Reading an antibody interface with adenosylmethionine decarboxylase

A leucine on a helix of adenosylmethionine decarboxylase from Actinomycetes, our target, sits in the middle of the site covered by this antibody Fv, with heavy-chain loops gathered around it. All structures and binding effects here are computed estimates that experiments would have to confirm.

Target sequence: MIHAVYDMTGCDLATLSGEQLMAAMRDTALLLGCTIRTQLIEPFQPHGATCVLVLAESHILVSTWPESGLAHLDVFTCRADVDPDEAIGPLLAALGGQVRNAQRVPRLAPE

Starting design: VH: QITLKESGPTLVKPTQTLTLTCTVSGFDLAKFLIHWIRQPPGKALEWLGVIHGPTAINYNAAFMSRLTITKDNSKNQVVLTMNNMDPVDTATYYCARVEILIGFFAYWGQGTLVTVSS VL: DIQMTQSPSSLSASVGDRVTITCKASQDIGNILAWYQQKPGKAPKLLIYDASKRFTGVPDRFSGSGYGTDFTFTISSLQPEDIATYFCQQYLSIPWTFGQGTKLEIK

The two are predicted to dock like this:
């Protein structure tokens, strides 16, 4: 199992709604082939949000800070045959900017 | 101007392989998911699959044993290959792109009718 | 696969009428259902997601309800610009599946 995390900077977040961000997150879930369980949008004050997409055996989490142009991406997947860097393509397109940091953490599989 | 156009044969014999090409313009293909969808005459749309990259691909399990989708960003092309065609595969075939910030299919090709008969 | 059965297949109504379209899933999909509008020659437009949530900019006359297997899409007061085909879609699991559509016309 892979837990991939990304820091994105220079993002164009001023007009991006939580609903628009969730649409891109669902596209990432589609590429991972995952069943959706829960969709949550938790706005920050004064701006930004944390959006969570809970999947059957996975999750996607994105937090945004529009004032800084910063987004944090968190993708947890059991699909070993899908490169998370490819799967987040819809999120990269929606957020703009560029990936500054990326890390993959292998996780023990349930057995 | 965003466009998608399907091209390929309109008549295929049973057991033959169908190859359809979706040629796109007006956007950077590397950044977008492309879906293949078909509609048999008088029936609902059927989702066939989606591609973004060499590993970021998913197929409808009903077709997955005989279906391959590939994407060549330098040629602005997405190719659908379906082996072992049968008369029940007669349908109009579409390629489509979602609008990222809206999350539904905003851009469709014109579709190509493929007839499978002896 | 999850089968989506939509009814009616076509419908004629007058301006101001309440219009109702139904969609039935072959298994429990919770609220993971969308409704689209497609006018002739145009791309489909998302109206309702999560069974009942109106997408941004969608007029209040469009609504959805349901949970599990039985879903309803309603136009509270039909307008001339609402002539279109309407589809339901589940996005709980792949393959994504669609209703066969309801063609709506004005009398």
């Amino acid at each position: 199992m892979i837990h991939a995390v990304y820091d994105m900077t220079g993002c164009d977040l001023a007009t991006l709604s939580g609903e628009q961000l969730m649409a891109a997150m669902r596209d990432t879930a589609l590429l991972l082939g995952c069943t959706i369980r829960t969709q949550l949008i938790e706005p920050f004050q004064p701006h930004g949000a944390t959006c969570v997409l809970v999947l059957a055996e996975s999750h996607i989490l994105v937090s945004t800070w529009p004032e800084s142009g910063l987004a944090h991406l968190d993708v947890f997947t059991c699909r070993a045959d899908v490169d998370p860097d490819e799967a987040i393509g819809p999120l990269l397109a929606a957020l703009g900017g560029q990936v500054r940091n990326a890390q993959r953490v292998p996780r023990l599989a349930p057995e | 101007q965003i466009t998608l156009k399907e091209s390929g044969p309109t008549l295929v014999k049973p057991t033959q392989t169908l190859t359809l090409t979706c040629t796109v313009s007006g956007f950077d293909l590397a950044k977008f998911l492309i879906h293949w969808i078909r509609q048999p005459p008088g029936k609902a749309l059927e989702w066939l699959g989606v591609i973004h990259g060499p590993t970021a691909i998913n197929y409808n399990a009903a077709f997955m044993s005989r279906l391959t989708i590939t994407k060549d960003n330098s040629k602005n092309q997405v190719v659908l290959t379906m082996n072992n065609m049968d008369p029940v595969d007669t349908a109009t075939y579409y390629c489509a792109r979602v609008e990222i910030l809206i999350g539904f299919f905003a851009y469709w090709g014109q579709g190509t009718l493929v007839t499978v008969s002896s | 696969d999850i089968q989506m059965t939509q009814s009616p297949s076509s419908l004629s109504a007058s301006v101001g009428d309440r219009v109702t379209i139904t969609c039935k899933a072959s298994q429990d999909i919770g609220n993971i259902l969308a409704w689209y509008q497609q006018k002739p020659g145009k791309a489909p437009k998302l109206l309702i997601y999560d069974a009942s949530k109106r997408f941004t900019g969608v007029p209040d006359r469009f609504s959805g309800s349901g949970y599990g297997t039985d879903f309803t899409f309603t136009i509270s007061s039909l307008q001339p610009e609402d002539i279109a085909t309407y589809f339901c879609q589940q996005y709980l699991s792949i393959p994504w599946t669609f209703g066969q559509g309801t063609k709506l016309e004005i009398k």

Binder residues are marked heavy or light and numbered sequentially along each chain, not by an antibody convention. Each step makes one mutation in the working design, the best variant so far.

Would the heavy I102F variant bind more weakly than the starting design, or more strongly?

Prediction: More weakly, most likely. This CDR-H3 isoleucine only grazes target A23. The phenylalanine variant cannot be placed reliably, so a lack of room for its ring is only a guess. Isoleucine stays.

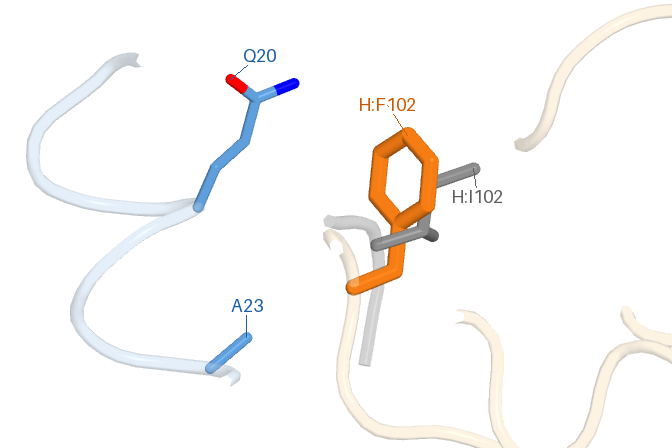
Heavy I102F near target Q20 and A23, with the old side chain gray, the new one orange and target residues blue. These views use one predicted model apiece and draw its polar contacts as dashes; a bond that most other predictions lack is treated as absent in the text.

Is heavy I100R affinity-enhancing, affinity-reducing or affinity-neutral?

Prediction: Strongly affinity-reducing. This CDR-H3 isoleucine rests against target A93 and A94. Arginine's placement is uncertain, but a long, charged side chain plausibly suits these small nonpolar residues poorly. The mutation is dropped.

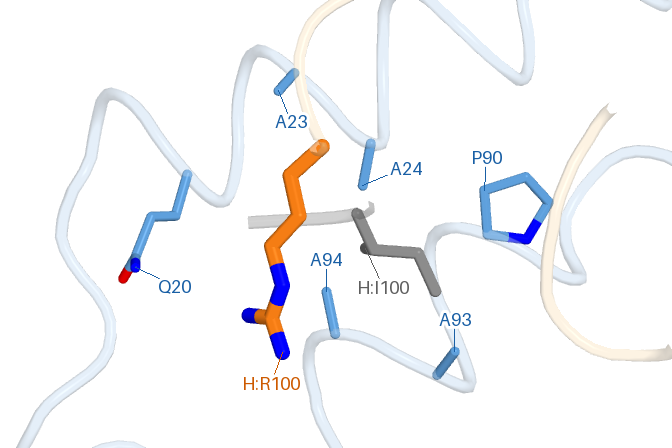
Heavy I100R near target Q20, A23, A24, P90, A93 and A94.

Good or bad for binding: heavy T55G?

Prediction: Very bad. In CDR-H2, threonine lies against target V82 and E86 and hydrogen-bonds to E86 and the D83 backbone. Glycine yields no dependable structure; it removes the side chain and may also loosen the loop. Threonine stays.

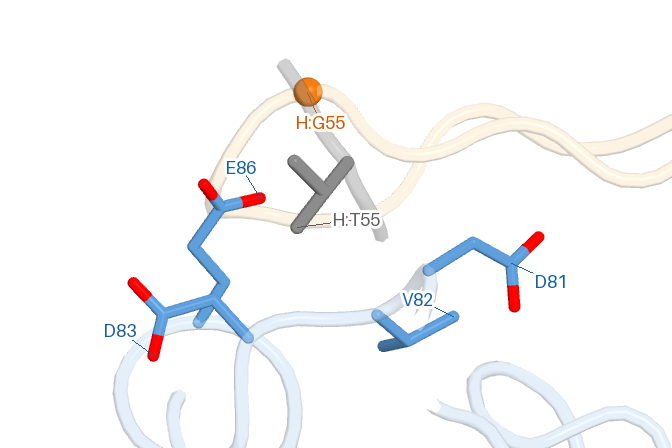
Heavy T55G, laid onto the earlier design's pose, with target D81, V82, D83 and E86.

Suppose heavy I100D is swapped in. Would that be an upgrade for binding?

Prediction: No, a large downgrade. Aspartate's position beside target A93 and A94 is unresolved. Since both charges fare badly here, the patch probably prefers a nonpolar partner, and isoleucine remains.

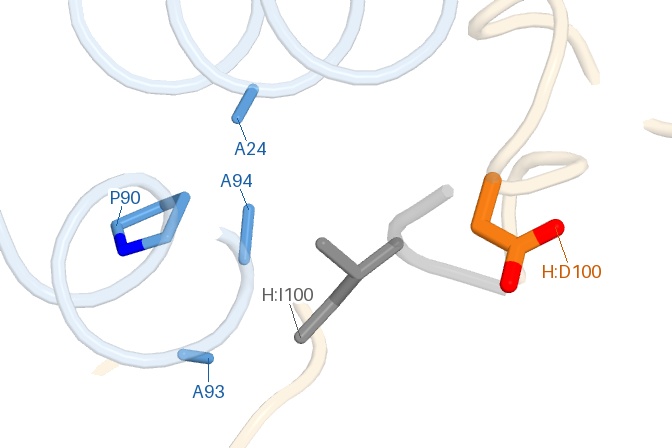
Heavy I100D near target A24, P90, A93 and A94.

Does light G30L make this a better binder?

Prediction: Yes, a far better one. The CDR-L1 glycine has no lasting target contact, while leucine brushes target R37. So light a touch does not explain the gain, though replacing flexible glycine might steady the loop. Light G30L joins the working design.

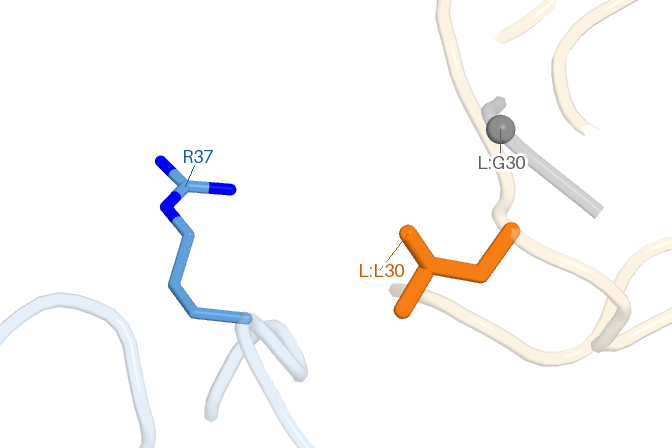
Light G30L beside target R37, with the old binder laid onto the new pose.

Is the binder worse after heavy N58R?

Prediction: Yes, it binds far worse. This CDR-H2 asparagine hydrogen-bonds to target R79 and the backbone of L30 and L31. Arginine bonds to the target backbone at L31 and L32 and forms a salt bridge with D81, but brings its positive charge close to R79. Heavy V50 also loses target L31, and heavy T55 loses target V82. Repulsion and lost packing may outweigh the salt bridge. Asparagine stays.

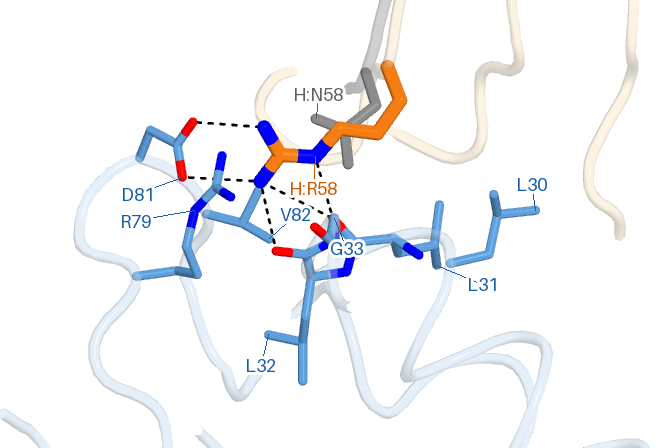
Heavy N58R among target L30, L31, L32, G33, R79, D81 and V82.

Would heavy H52L weaken binding or strengthen it?

Prediction: Weaken it greatly, most likely. The CDR-H2 histidine sits against target L31 and G89. Leucine gives no trustworthy arrangement, but its branched, nonpolar side chain may be a poor substitute for a flat, polar ring. It is set aside.

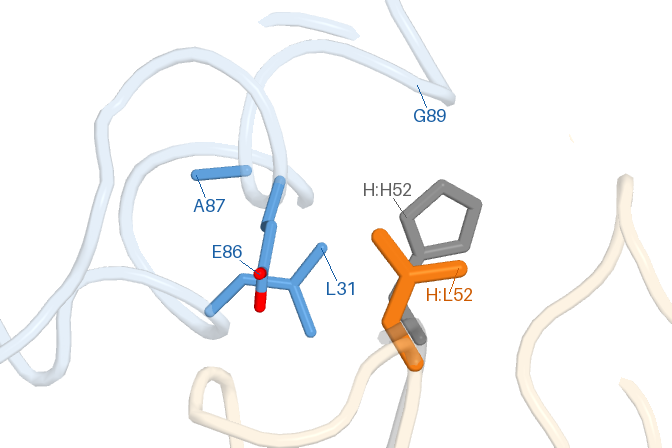
Heavy H52L near target L31, E86, A87 and G89.

How would you categorise heavy L33W: enhancing, reducing or neutral for affinity?

Prediction: Sharply reducing. This CDR-H1 leucine nestles among target D27, L31 and P90. Tryptophan may be too large for that space, although its contacts cannot be established. Leucine stays.

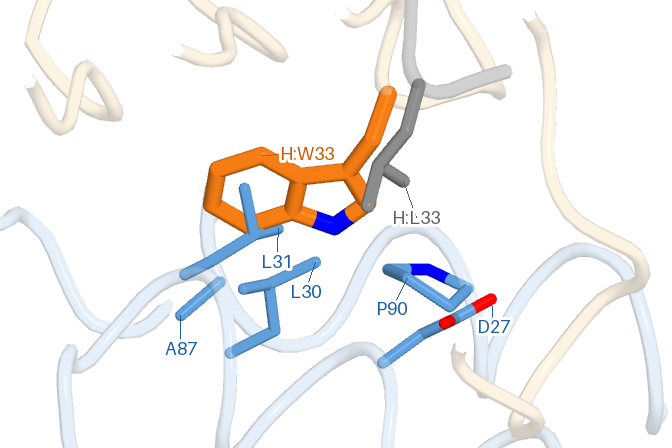
Heavy L33W, laid onto the earlier design's pose, with target D27, L30, L31, A87 and P90.

Is light L92V good or bad for binding?

Prediction: Good. In CDR-L3, valine gives up leucine's contact with target T35 but keeps the packing and backbone-to-backbone hydrogen bond with target I36. Nearby, light N31 gains a hydrogen bond to target Q39, light S93 gains one to target T35, and light I32 meets target R26. The shorter side chain may let its neighbours settle closer. Light L92V is carried forward.

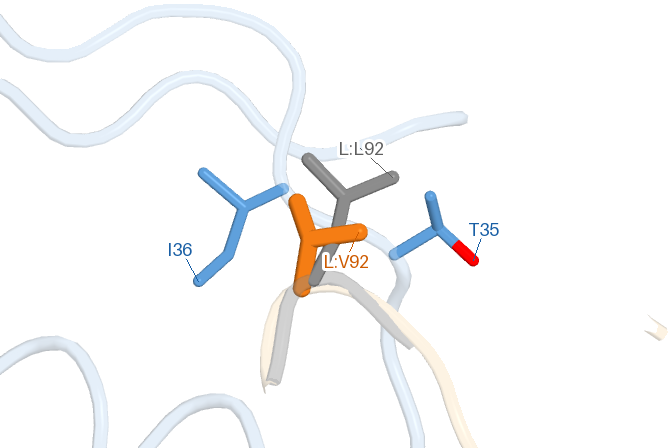
Light L92V beside target T35 and I36.

Would swapping in heavy T55F be an upgrade for binding?

Prediction: No, a downgrade. Phenylalanine still touches target E86, and its backbone bonds to target D83 and E86. However, threonine's side-chain hydrogen bond to E86 and its contact with target V82 disappear. Together with the glycine result, this suggests that the small, hydroxyl-bearing side chain matters. Threonine remains.

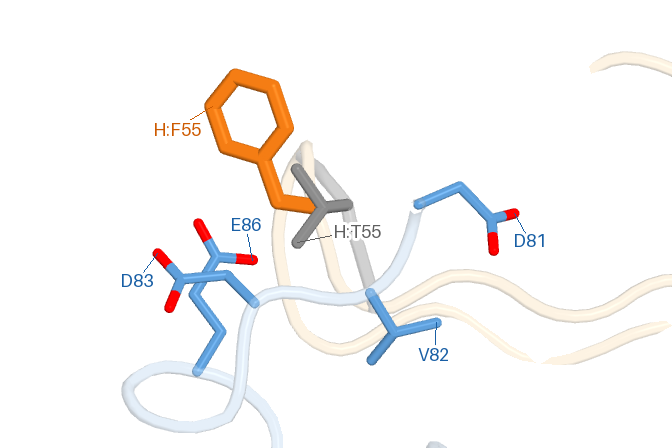
Heavy T55F near target D81, V82, D83 and E86.

Does heavy H35Y make a better binder?

Prediction: No, a worse one. The CDR-H1 histidine skims target L30, whereas tyrosine presses against it. That closer contact does not explain the loss; the larger ring might crowd its surroundings. Histidine stays.

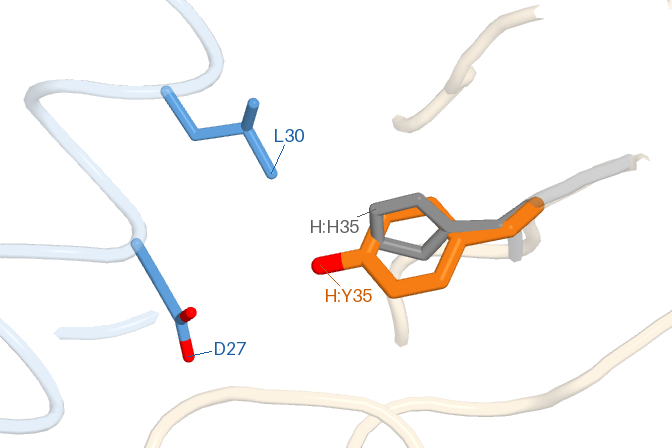
Heavy H35Y beside target D27 and L30.

Is the light K53N variant a worse binder than the working design?

Prediction: No, it binds about the same. The CDR-L2 lysine only just reaches target E19, and asparagine makes no steady contact, so this pairing of opposite charges probably contributes little. The working design keeps lysine.

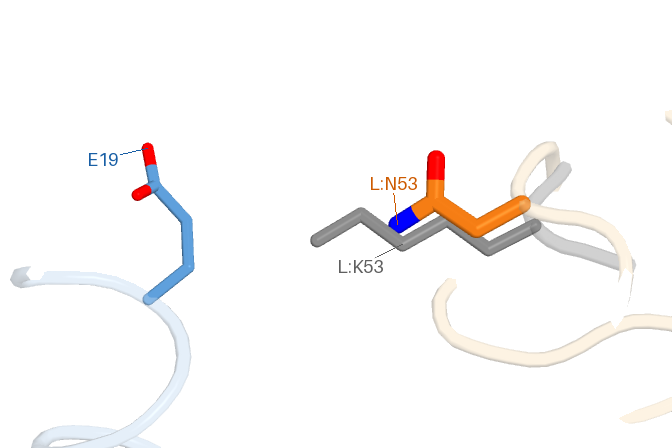
Light K53N near target E19.

Would the heavy H52Q variant bind more weakly or more strongly?

Prediction: Probably neither; roughly equal. Glutamine keeps the contact with target L31 and loses the one with G89. Unlike leucine, it shares histidine's flat, polar end, which may be why it is tolerated. Histidine is retained.

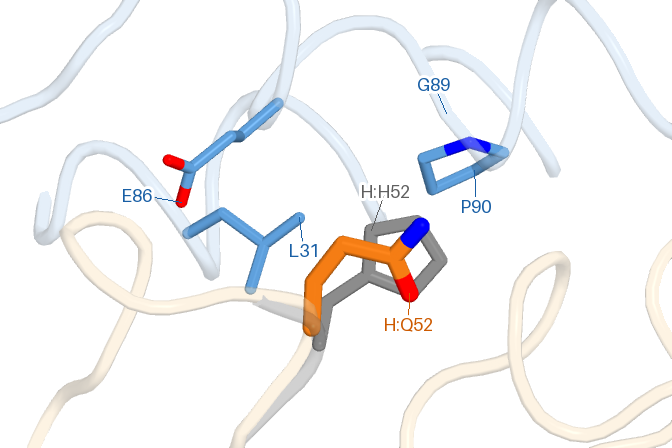
Heavy H52Q near target L31, E86, G89 and P90.

Does light Y91I enhance affinity, reduce it or leave it unchanged?

Prediction: It enhances affinity. Both residues at this CDR-L3 position make only glancing contact with target R26 and I36. The visible gain lies elsewhere, as light L30 now leans on target T38, suggesting an indirect effect on how the loops sit. Light Y91I enters the working design.

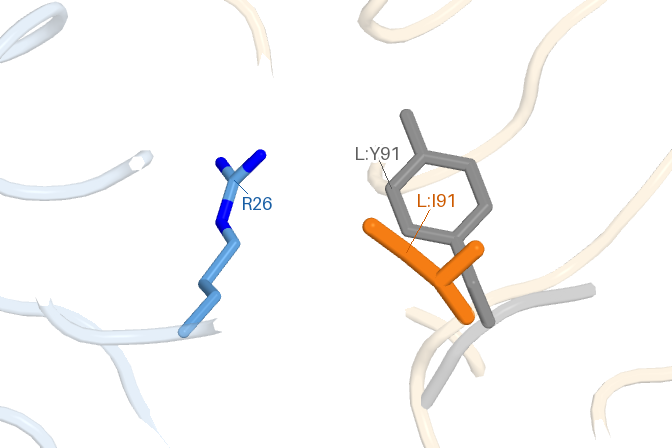
Light Y91I beside target R26.

Good or bad for binding: light I94K?

Prediction: Bad. The CDR-L3 isoleucine lightly touches target L30 and G33. Lysine sits more firmly against G33 but approaches the positively charged target R79, while heavy T55 loses its packing against target D83. As with heavy N58R, repulsion is a plausible cause. Isoleucine stays.

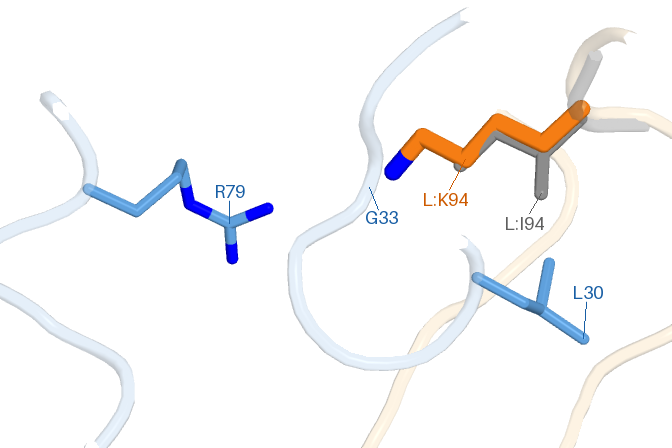
Light I94K near target L30, G33 and R79.

Suppose heavy I57E is swapped in. Is that an upgrade for binding?

Prediction: No, more of a wash. This CDR-H2 position trades a faint contact with target R79 for a faint one with target L31. No salt bridge appears, and heavy N58 loses its hydrogen bond to R79 at no evident net cost. The mutation is not kept.

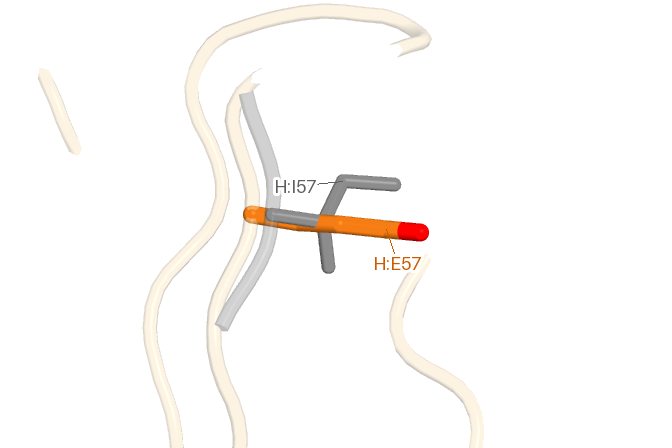
Heavy I57E, with no target residue close enough to be drawn.

The best design of the series carries light G30L, L92V and Y91I. It is predicted to bind far better than the start, and its interface is modelled with confidence.

Final design: VH: QITLKESGPTLVKPTQTLTLTCTVSGFDLAKFLIHWIRQPPGKALEWLGVIHGPTAINYNAAFMSRLTITKDNSKNQVVLTMNNMDPVDTATYYCARVEILIGFFAYWGQGTLVTVSS VL: DIQMTQSPSSLSASVGDRVTITCKASQDILNILAWYQQKPGKAPKLLIYDASKRFTGVPDRFSGSGYGTDFTFTISSLQPEDIATYFCQQIVSIPWTFGQGTKLEIK

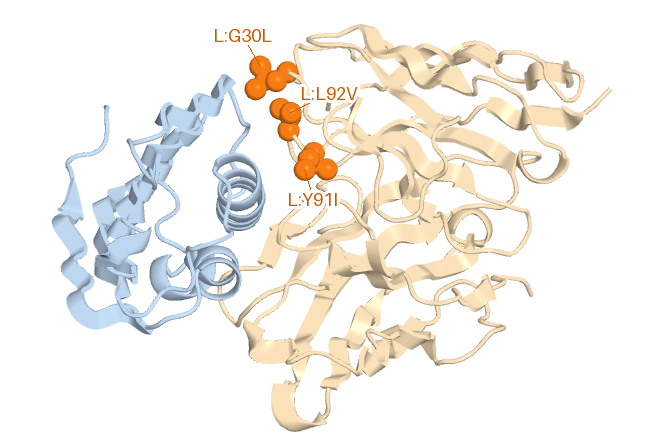
The final complex, with the target pale blue, the binder pale orange and side chains that differ from the start as orange spheres.

What does this target want from a binder? On the heavy chain, the predictions favor medium-sized nonpolar side chains against the target's helices: heavy L33 by target L31 and P90, heavy I100 by P90, and heavy L101 by target L16, Q20 and A94. In CDR-H2 they favor compact polar residues, with heavy T55 bonding to target D83 and E86, heavy N58 bonding to target R79 and the L30 and L31 backbone, and histidine or glutamine at heavy 52.

On the light chain, they favor leucine at 30, isoleucine at 91 and valine at 92, in loops that lie along target T35 to Q39, while light D50 forms a salt bridge with target R26. They disfavor charge at heavy 100, positive charge near target R79, glycine at heavy 55, leucine at heavy 52, and larger aromatic side chains at heavy 33, 35, 55 and 102.